The target is eukaryotic translation initiation factor 3 subunit H-B-like, from Sinocyclocheilus, or possibly one domain of it.

Target sequence: MRIHHFHNSNVFTSSFLCSTHLEKSLQMLMDRVDDMSQDIVKYNNYCRSLSKQQHQKHQYIQRRQQENAQRQSRGEPPLPEEDLSKMFKPPQPPPRMDTLLIA

Starting minibinder sequence: DIERDLRRATRLKKKFKILKRILKRLKKSVHGGEGRMIQKIIRKLDVLIDKSEEIEEDKKEVIYYLKQ

Backbone model:
């Protein structure tokens, strides 16, 4: 905007140019935030699945301990040992976990 | 490695809060459509921060059971 037209066309032009660059940058940022929203949902589901599996594993261990206590009181041998890592395999993490770590 | 994956949520929450702070400052200097767009982005960031907090709670629970 020229100084002698400062409050007319030059101010309006500067606001338009600033608005155009800012709007483009904001749109790019919104697109990036939307991409991160999709990735974080996958990551949240992964963490929730891990938590649920650990709860199930813990409950299973408690049930075995209760049964073995009852077997001991009946003079029975305990339940056979089991490989819990094969029964409670951890879920696979979502692909591109590193995309959530925007440098 | 499960612990490495769980640590990532803390880094995300910090990044979202920093970006939200920057956008709040920028909103003070703009008007109209850009201001509304900034506010929309802030609302999306608030949702992401809440989800990151949920991950931290699940992470603590998993670590508790792993250590018994």
């Amino acid at each position: 905007m020229r100084i002698h037209h400062f409050h007319n066309s030059n101010v309006f032009t500067s606001s338009f140019l600033c608005s155009t660059h800012l709007e483009k940058s904001l749109q790019m940022l919104m697109d990036r935030v939307d991409d991160m929203s999709q990735d974080i949902v996958k990551y949240n589901n992964y963490c929730r699945s891990l938590s649920k599996q650990q709860h199930q594993k813990h409950q299973y261990i408690q049930r075995r301990q209760q049964e073995n206590a009852q077997r001991q009181s009946r003079g029975e041998p305990p339940l056979p040992e089991e490989d819990l890592s094969k029964m409670f395999k951890p879920p696979q993490p979502p692909p591109r976990m590193d995309t959530l770590l925007i440098a | 490695d499960i612990e490495r994956d769980l640590r990532r949520a803390t880094r995300l929450k910090k990044k979202f809060k920093i970006l939200k702070r920057i956008l709040k400052r920028l909103k003070k200097s703009v008007h109209g459509g850009e201001g509304r767009m900034i506010q929309k982005i802030i609302r999306k960031l608030d949702v992401l921060i809440d989800k990151s907090e949920e991950i931290e709670e699940d992470k603590k629970e998993v670590i508790y059971y792993l250590k018994q």

Every structure and effect we discuss is computed rather than measured, with each outcome resting on a prediction of the interface.

## Variant 1: K51N

We begin on the binder's second helix, where K51 rests against the target's I40. After the K51N substitution, the binder is predicted to bind as before. The asparagine only grazes the target's N44, and binder I55 loses contact with target C47. The lysine's packing appears dispensable here, and the starting design remains our baseline, the best design so far.

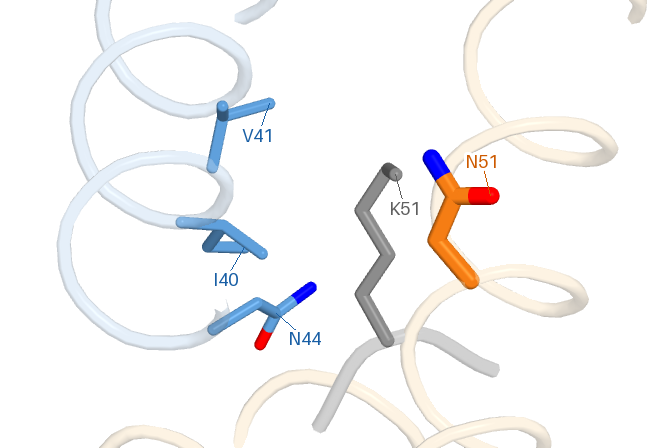
Binder substitution K51N beside target I40, V41 and N44, with the old side chain in gray, the new one in orange and the target's residues in blue. Only one of the repeated predictions is pictured each time, with dashes for its possible hydrogen bonds; the discussion ignores those that don't recur across predictions.

## Variant 2: K44N

On the same helix, binder K44 lies across the target's M30, V33 and D34 and forms a salt bridge with D34. K44N seems to diminish predicted affinity. The asparagine just brushes V33 and D34, and binder D58 stops touching target S51. Lysine probably suits this spot because it offers both a long hydrocarbon stem for packing and a positive tip for the aspartate. We keep K44.

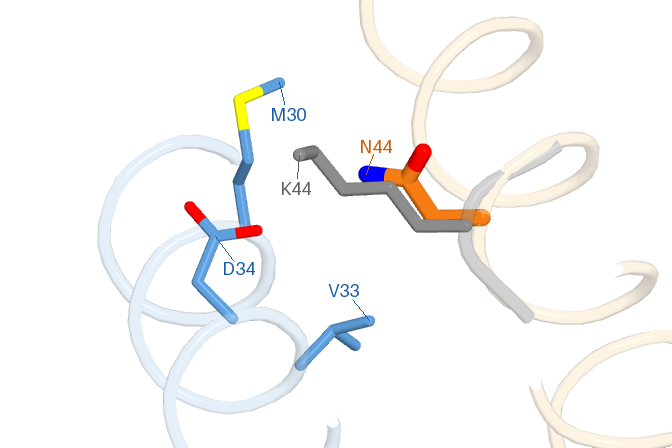
K44N in the binder, with target M30, V33 and D34.

## Variant 3: I55L

Binder I55 sits against the target's Y43, N44 and C47. With I55L, the predicted binding outlook is neutral. The leucine retains only Y43, and the binder's D58 and Y65 lose contact with target S51 and H58, respectively. In exchange, binder L48 reaches target V33, binder K51 reaches target V41, and D58 forms a salt bridge with target R48. These shifts may cancel out, and the baseline stands.

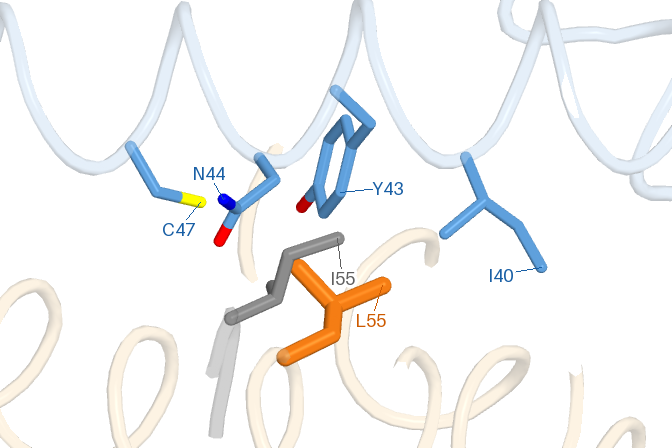
I55L in the binder, with target I40, Y43, N44 and C47.

## Variant 4: L6I

Over on the first helix, binder L6 touches the target's C47 and makes a backbone hydrogen bond to its Y43. Versus the baseline, the L6I variant is expected to be the weaker binder. The isoleucine finds no lasting contact with the target, although neighboring D5 now leans on Y43. The two side chains are equally large and similarly hydrophobic, so shape may be the issue: isoleucine branches closer to the backbone. L6 stays.

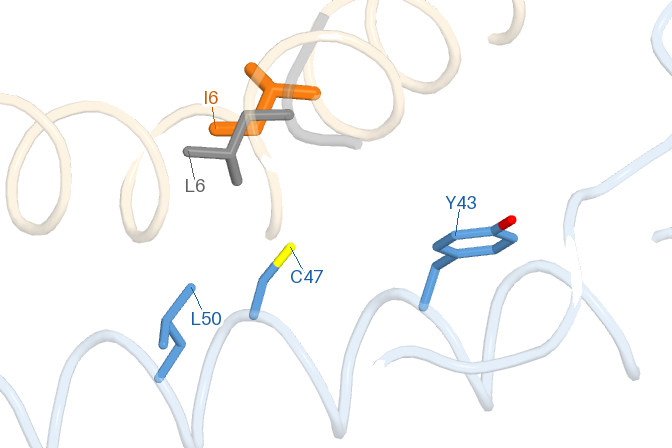
L6I in the binder, with target Y43, C47 and L50.

## Variant 5: L6G

L6G removes that same leucine side chain from its place beside target C47 and Y43. For this variant, predicted affinity falls relative to the baseline. Glycine makes no stable contact, and binder I55 also loses C47, while binder D5 gains packing and a hydrogen bond with Y43. Glycine can destabilize a helix, but the loss shared with isoleucine suggests that leucine's particular reach matters. Again we keep L6.

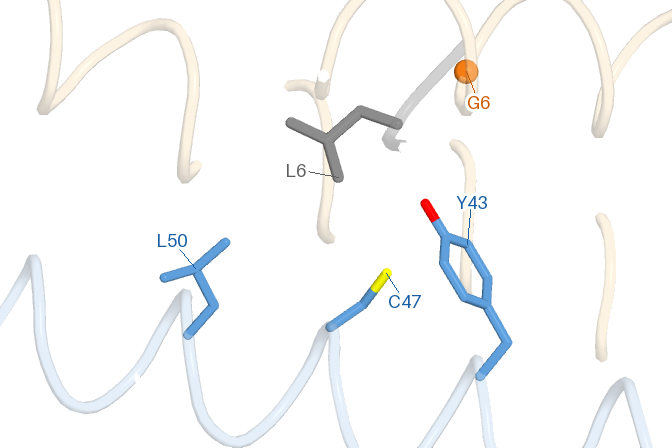
L6G in the binder, with target Y43, C47 and L50.

## Variant 6: V62I

Toward the end of the second helix, binder V62 meets the target's L50, S51 and Q54. After V62I, the binder is predicted to bind more tightly. The isoleucine holds L50 and S51 but not Q54, and binder I55 loses target C47, so the contacts alone do not explain the gain. Perhaps the extra carbon fits more snugly against the hydrophobic L50. This variant becomes the baseline.

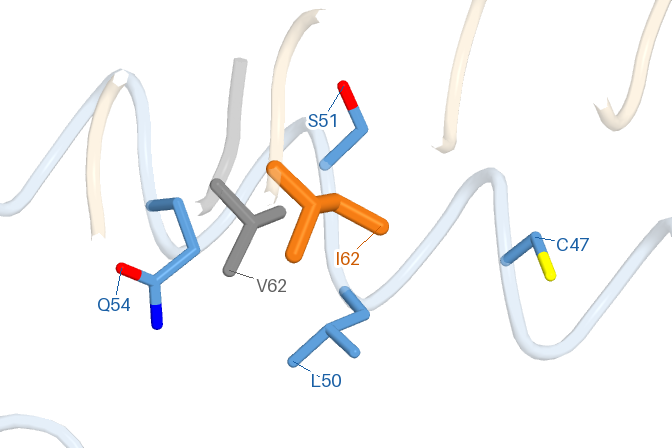
V62I in the binder, with target C47, L50, S51 and Q54.

## Variant 7: A9V

Binder A9, on the first helix, makes only glancing contact with the target's Y43 and L101. A9V seems to lower the modelled affinity. The valine still just skims Y43 and no longer touches L101, while binder D5 picks up packing and a hydrogen bond with Y43. The added bulk makes no firm contact of its own, and valine's lower preference for helices may be a cost. We retain alanine.

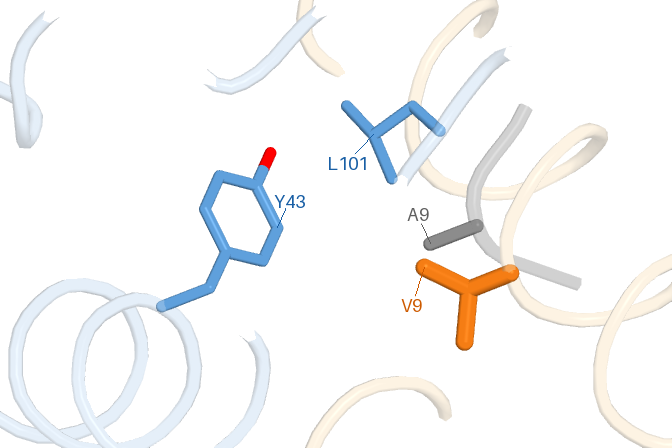
A9V in the binder, with target Y43 and L101.

## Variant 8: D58S

Back on the second helix, binder D58 lies against the target's C47 and S51. The computed binding outlook for D58S is positive. The serine touches only C47, so added contact does not account for the result. One plausible reading is that a charged carboxylate is costly to shield from water beside these uncharged residues, whereas a small, neutral serine fits easily. D58S joins V62I in the baseline.

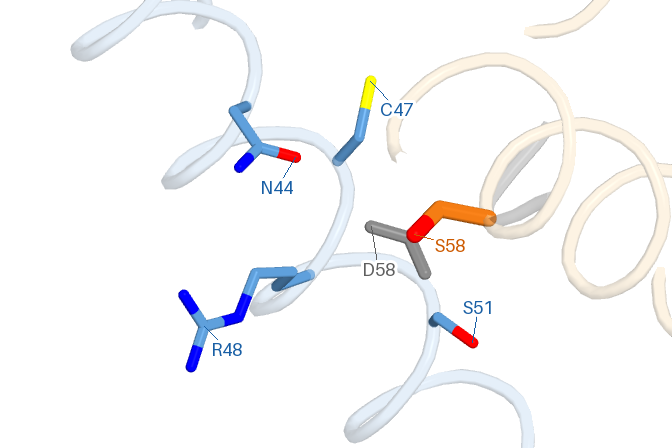
D58S in the binder, with target N44, C47, R48 and S51.

## Variant 9: E34P

Near the start of the second helix, binder E34 hydrogen-bonds to the target's S19 and rests on its L22 and L26, close to the like charge of its E23. Against the baseline, the E34P variant is predicted to be an equally good binder. Proline gives up those interactions and settles against E23. Relief from repulsion may offset the losses, and proline is often tolerated in a helix's first turn. We do not carry it forward.

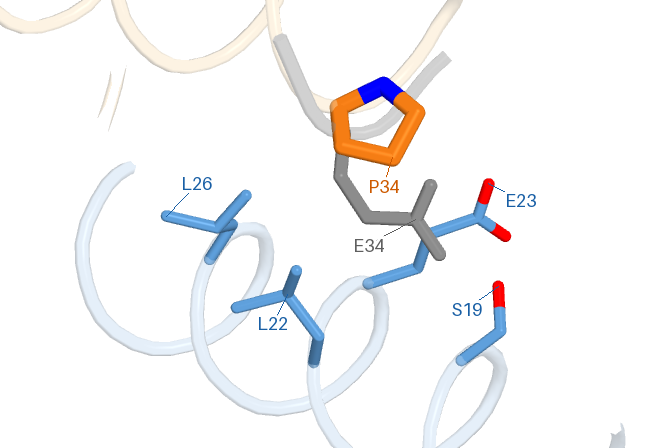
E34P in the binder, with target S19, L22, E23 and L26.

## Variant 10: K40R

Binder K40, on the second helix, leans on the target's M30. With K40R, predicted affinity stays level with the baseline. Arginine makes the same contact, and farther along, binder K59 comes to touch target C47. Either long, positive side chain can presumably lay its stem against the methionine. The baseline keeps K40.

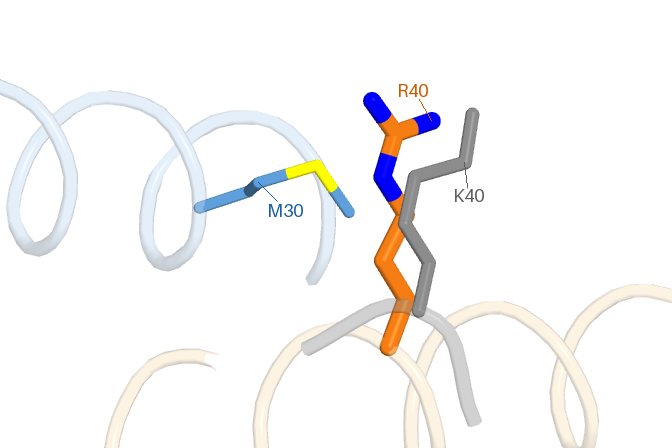
K40R in the binder, with target M30.

## Variant 11: K51N

We return to K51N, now on a baseline carrying V62I and D58S, where binder K51 touches the target's I40 and V41. After this substitution, the binder is expected to bind more tightly. The asparagine sits against target I40 and N44 and hydrogen-bonds to N44. Binder I55 also regains target C47, and binder I62 reaches target Q54.

The same substitution looked neutral in the starting design. The intervening changes may have seated the helix so that the two amides can pair, though we cannot say which change matters. K51N enters the baseline.

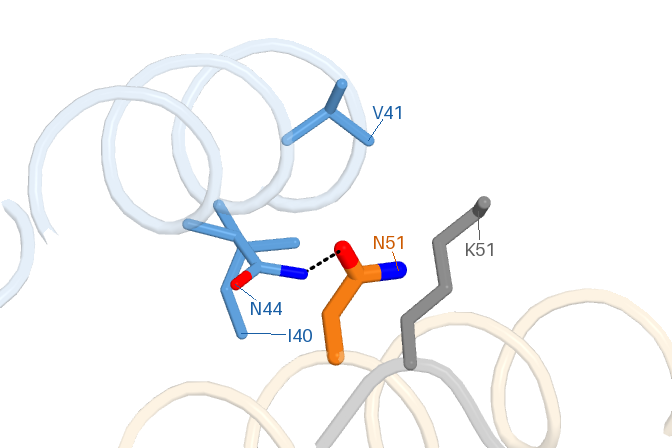
K51N in the binder carrying V62I and D58S, with target I40, V41 and N44.

## Variant 12: N51M

Next, methionine replaces binder N51, which touches the target's I40 and hydrogen-bonds to its N44. N51M seems to diminish predicted affinity. Methionine lies on target I40 and V41, much as lysine did. The hydrogen bond disappears, along with the contacts of binder I55 with target C47 and binder I62 with target Q54. On this baseline, a short polar partner for N44 appears more useful than a long side chain, so N51 stays.

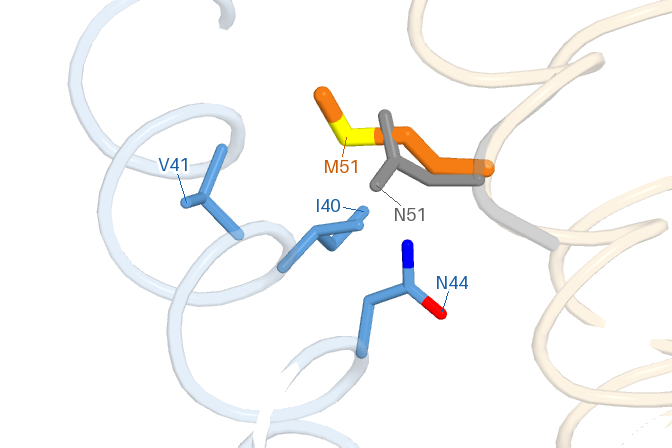
N51M in the binder, with target I40, V41 and N44.

## Variant 13: E61I

Binder E61, late in the second helix, hydrogen-bonds to the target's S51. For E61I, the modelled binding outlook is neutral. Isoleucine cannot make that bond but rests against the same serine. Either the packing compensates or the bond contributes little, and we leave E61 in place.

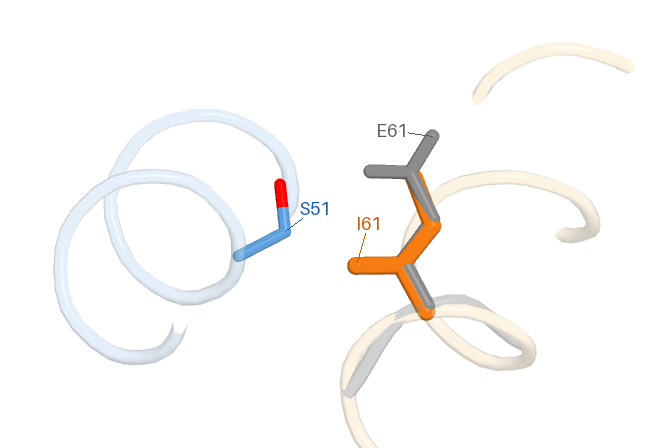
E61I in the binder, with target S51.

## Variant 14: S58L

Binder S58 touches just the target's C47. Compared with the baseline, the S58L variant is predicted to be the weaker binder. Leucine reaches target C47 and R48, and binder K59 also meets C47. However, binder N51, I55 and I62 lose their packing against target N44, C47 and Q54, respectively. The larger side chain may wedge the helices apart, which fits the preference for serine over aspartate too. We keep S58.

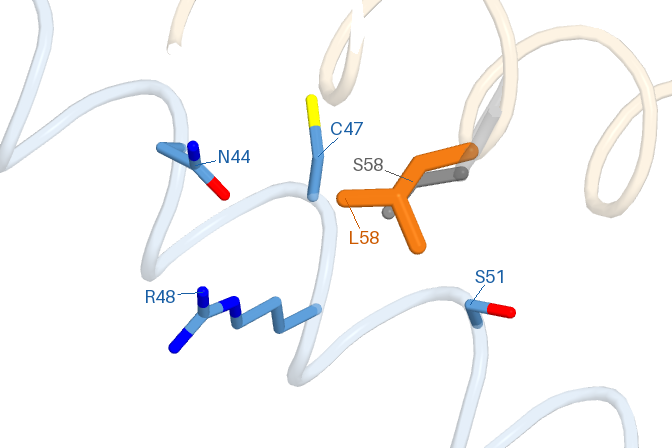
S58L in the binder, with target N44, C47, R48 and S51.

## Variant 15: E34N

In the current baseline, binder E34 rests on the target's L22 and L26. For the E34N variant, predicted affinity holds level. Asparagine keeps both leucines and adds contact with target E23. Taken with the proline result, this suggests that the position is tolerant and that removing its charge brings little benefit. E34 remains.

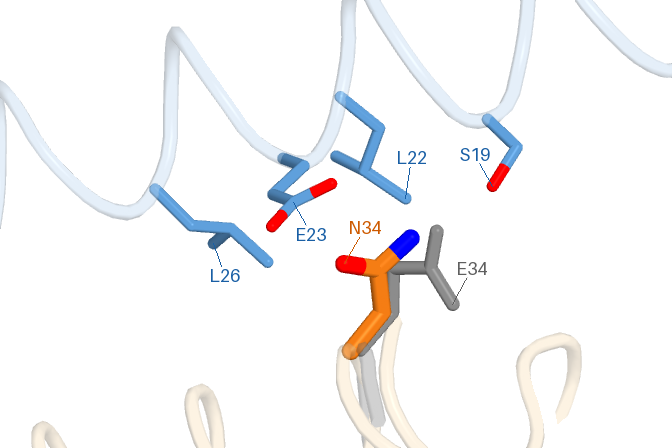
E34N in the binder, with target S19, L22, E23 and L26.

## Variant 16: M37K

One turn along, binder M37 lies against the target's L26, Q27 and M30. After M37K, the binder is expected to bind about as well as before. Lysine keeps L26 and M30, forms a salt bridge with target E23 and hydrogen-bonds to Q27, while binder N51 loses its packing on target N44. The cost of drawing these polar groups out of water may cancel what their new bonds provide. The baseline keeps M37.

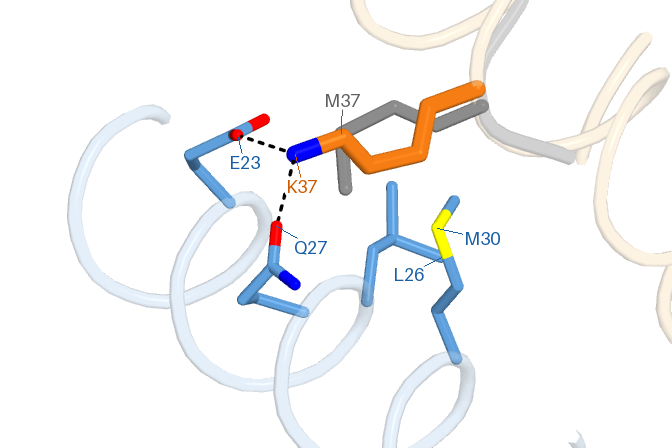
M37K in the binder, with target E23, L26, Q27 and M30.

## The resulting design and what the target favors

The best design overall carries V62I, D58S and K51N. It is predicted to bind far better than the starting design, and its interface is modelled with confidence.

Final sequence: DIERDLRRATRLKKKFKILKRILKRLKKSVHGGEGRMIQKIIRKLDVLIDNSEEIEESKKEIIYYLKQ

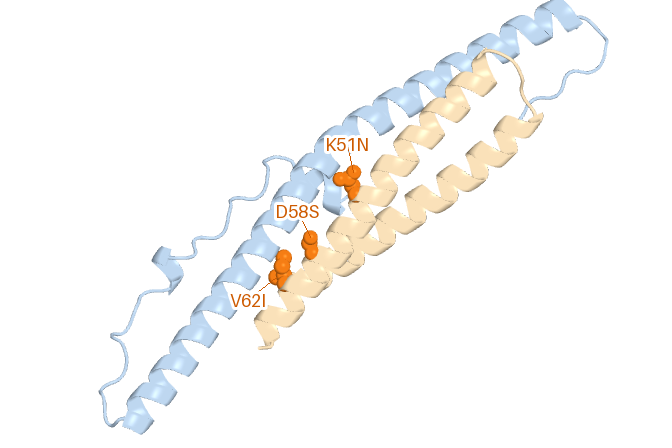
The whole final complex, with the target in pale blue, the binder in pale orange and the side chains that differ from the start as orange spheres.

The predictions favor a binder that lays its second helix along the target's helical face from L22 to H58. Binder M37, I38, I41 and L48 cover the largely hydrophobic stretch from target L26 to I40, with help from F16, L19 and L23 on the first helix. Farther along, binder I55 sits by target Y43 and C47, and binder Y65 meets target Q54, H55 and H58. Of these binder residues only M37 and I55 were varied, so the importance of the rest is inferred from the structure.

The clearest predicted preferences are for a long, positive side chain at binder position 44 to pair with target D34, a small neutral one at 58 beside target C47, and isoleucine over valine at 62 against target L50. With those in place, asparagine is favored at 51 as a partner for target N44. Binder positions 34, 37, 40, 55 and 61 tolerate the substitutions tried, with no clear gain even from an added salt bridge.

The predictions argue against trading K44 for asparagine, putting a long side chain at 51 in this setting, or placing bulk or negative charge at 58. On the binder's first helix, they favor leucine over isoleucine or glycine at 6 and alanine over valine at 9, although neither position is a firm contact in the final model.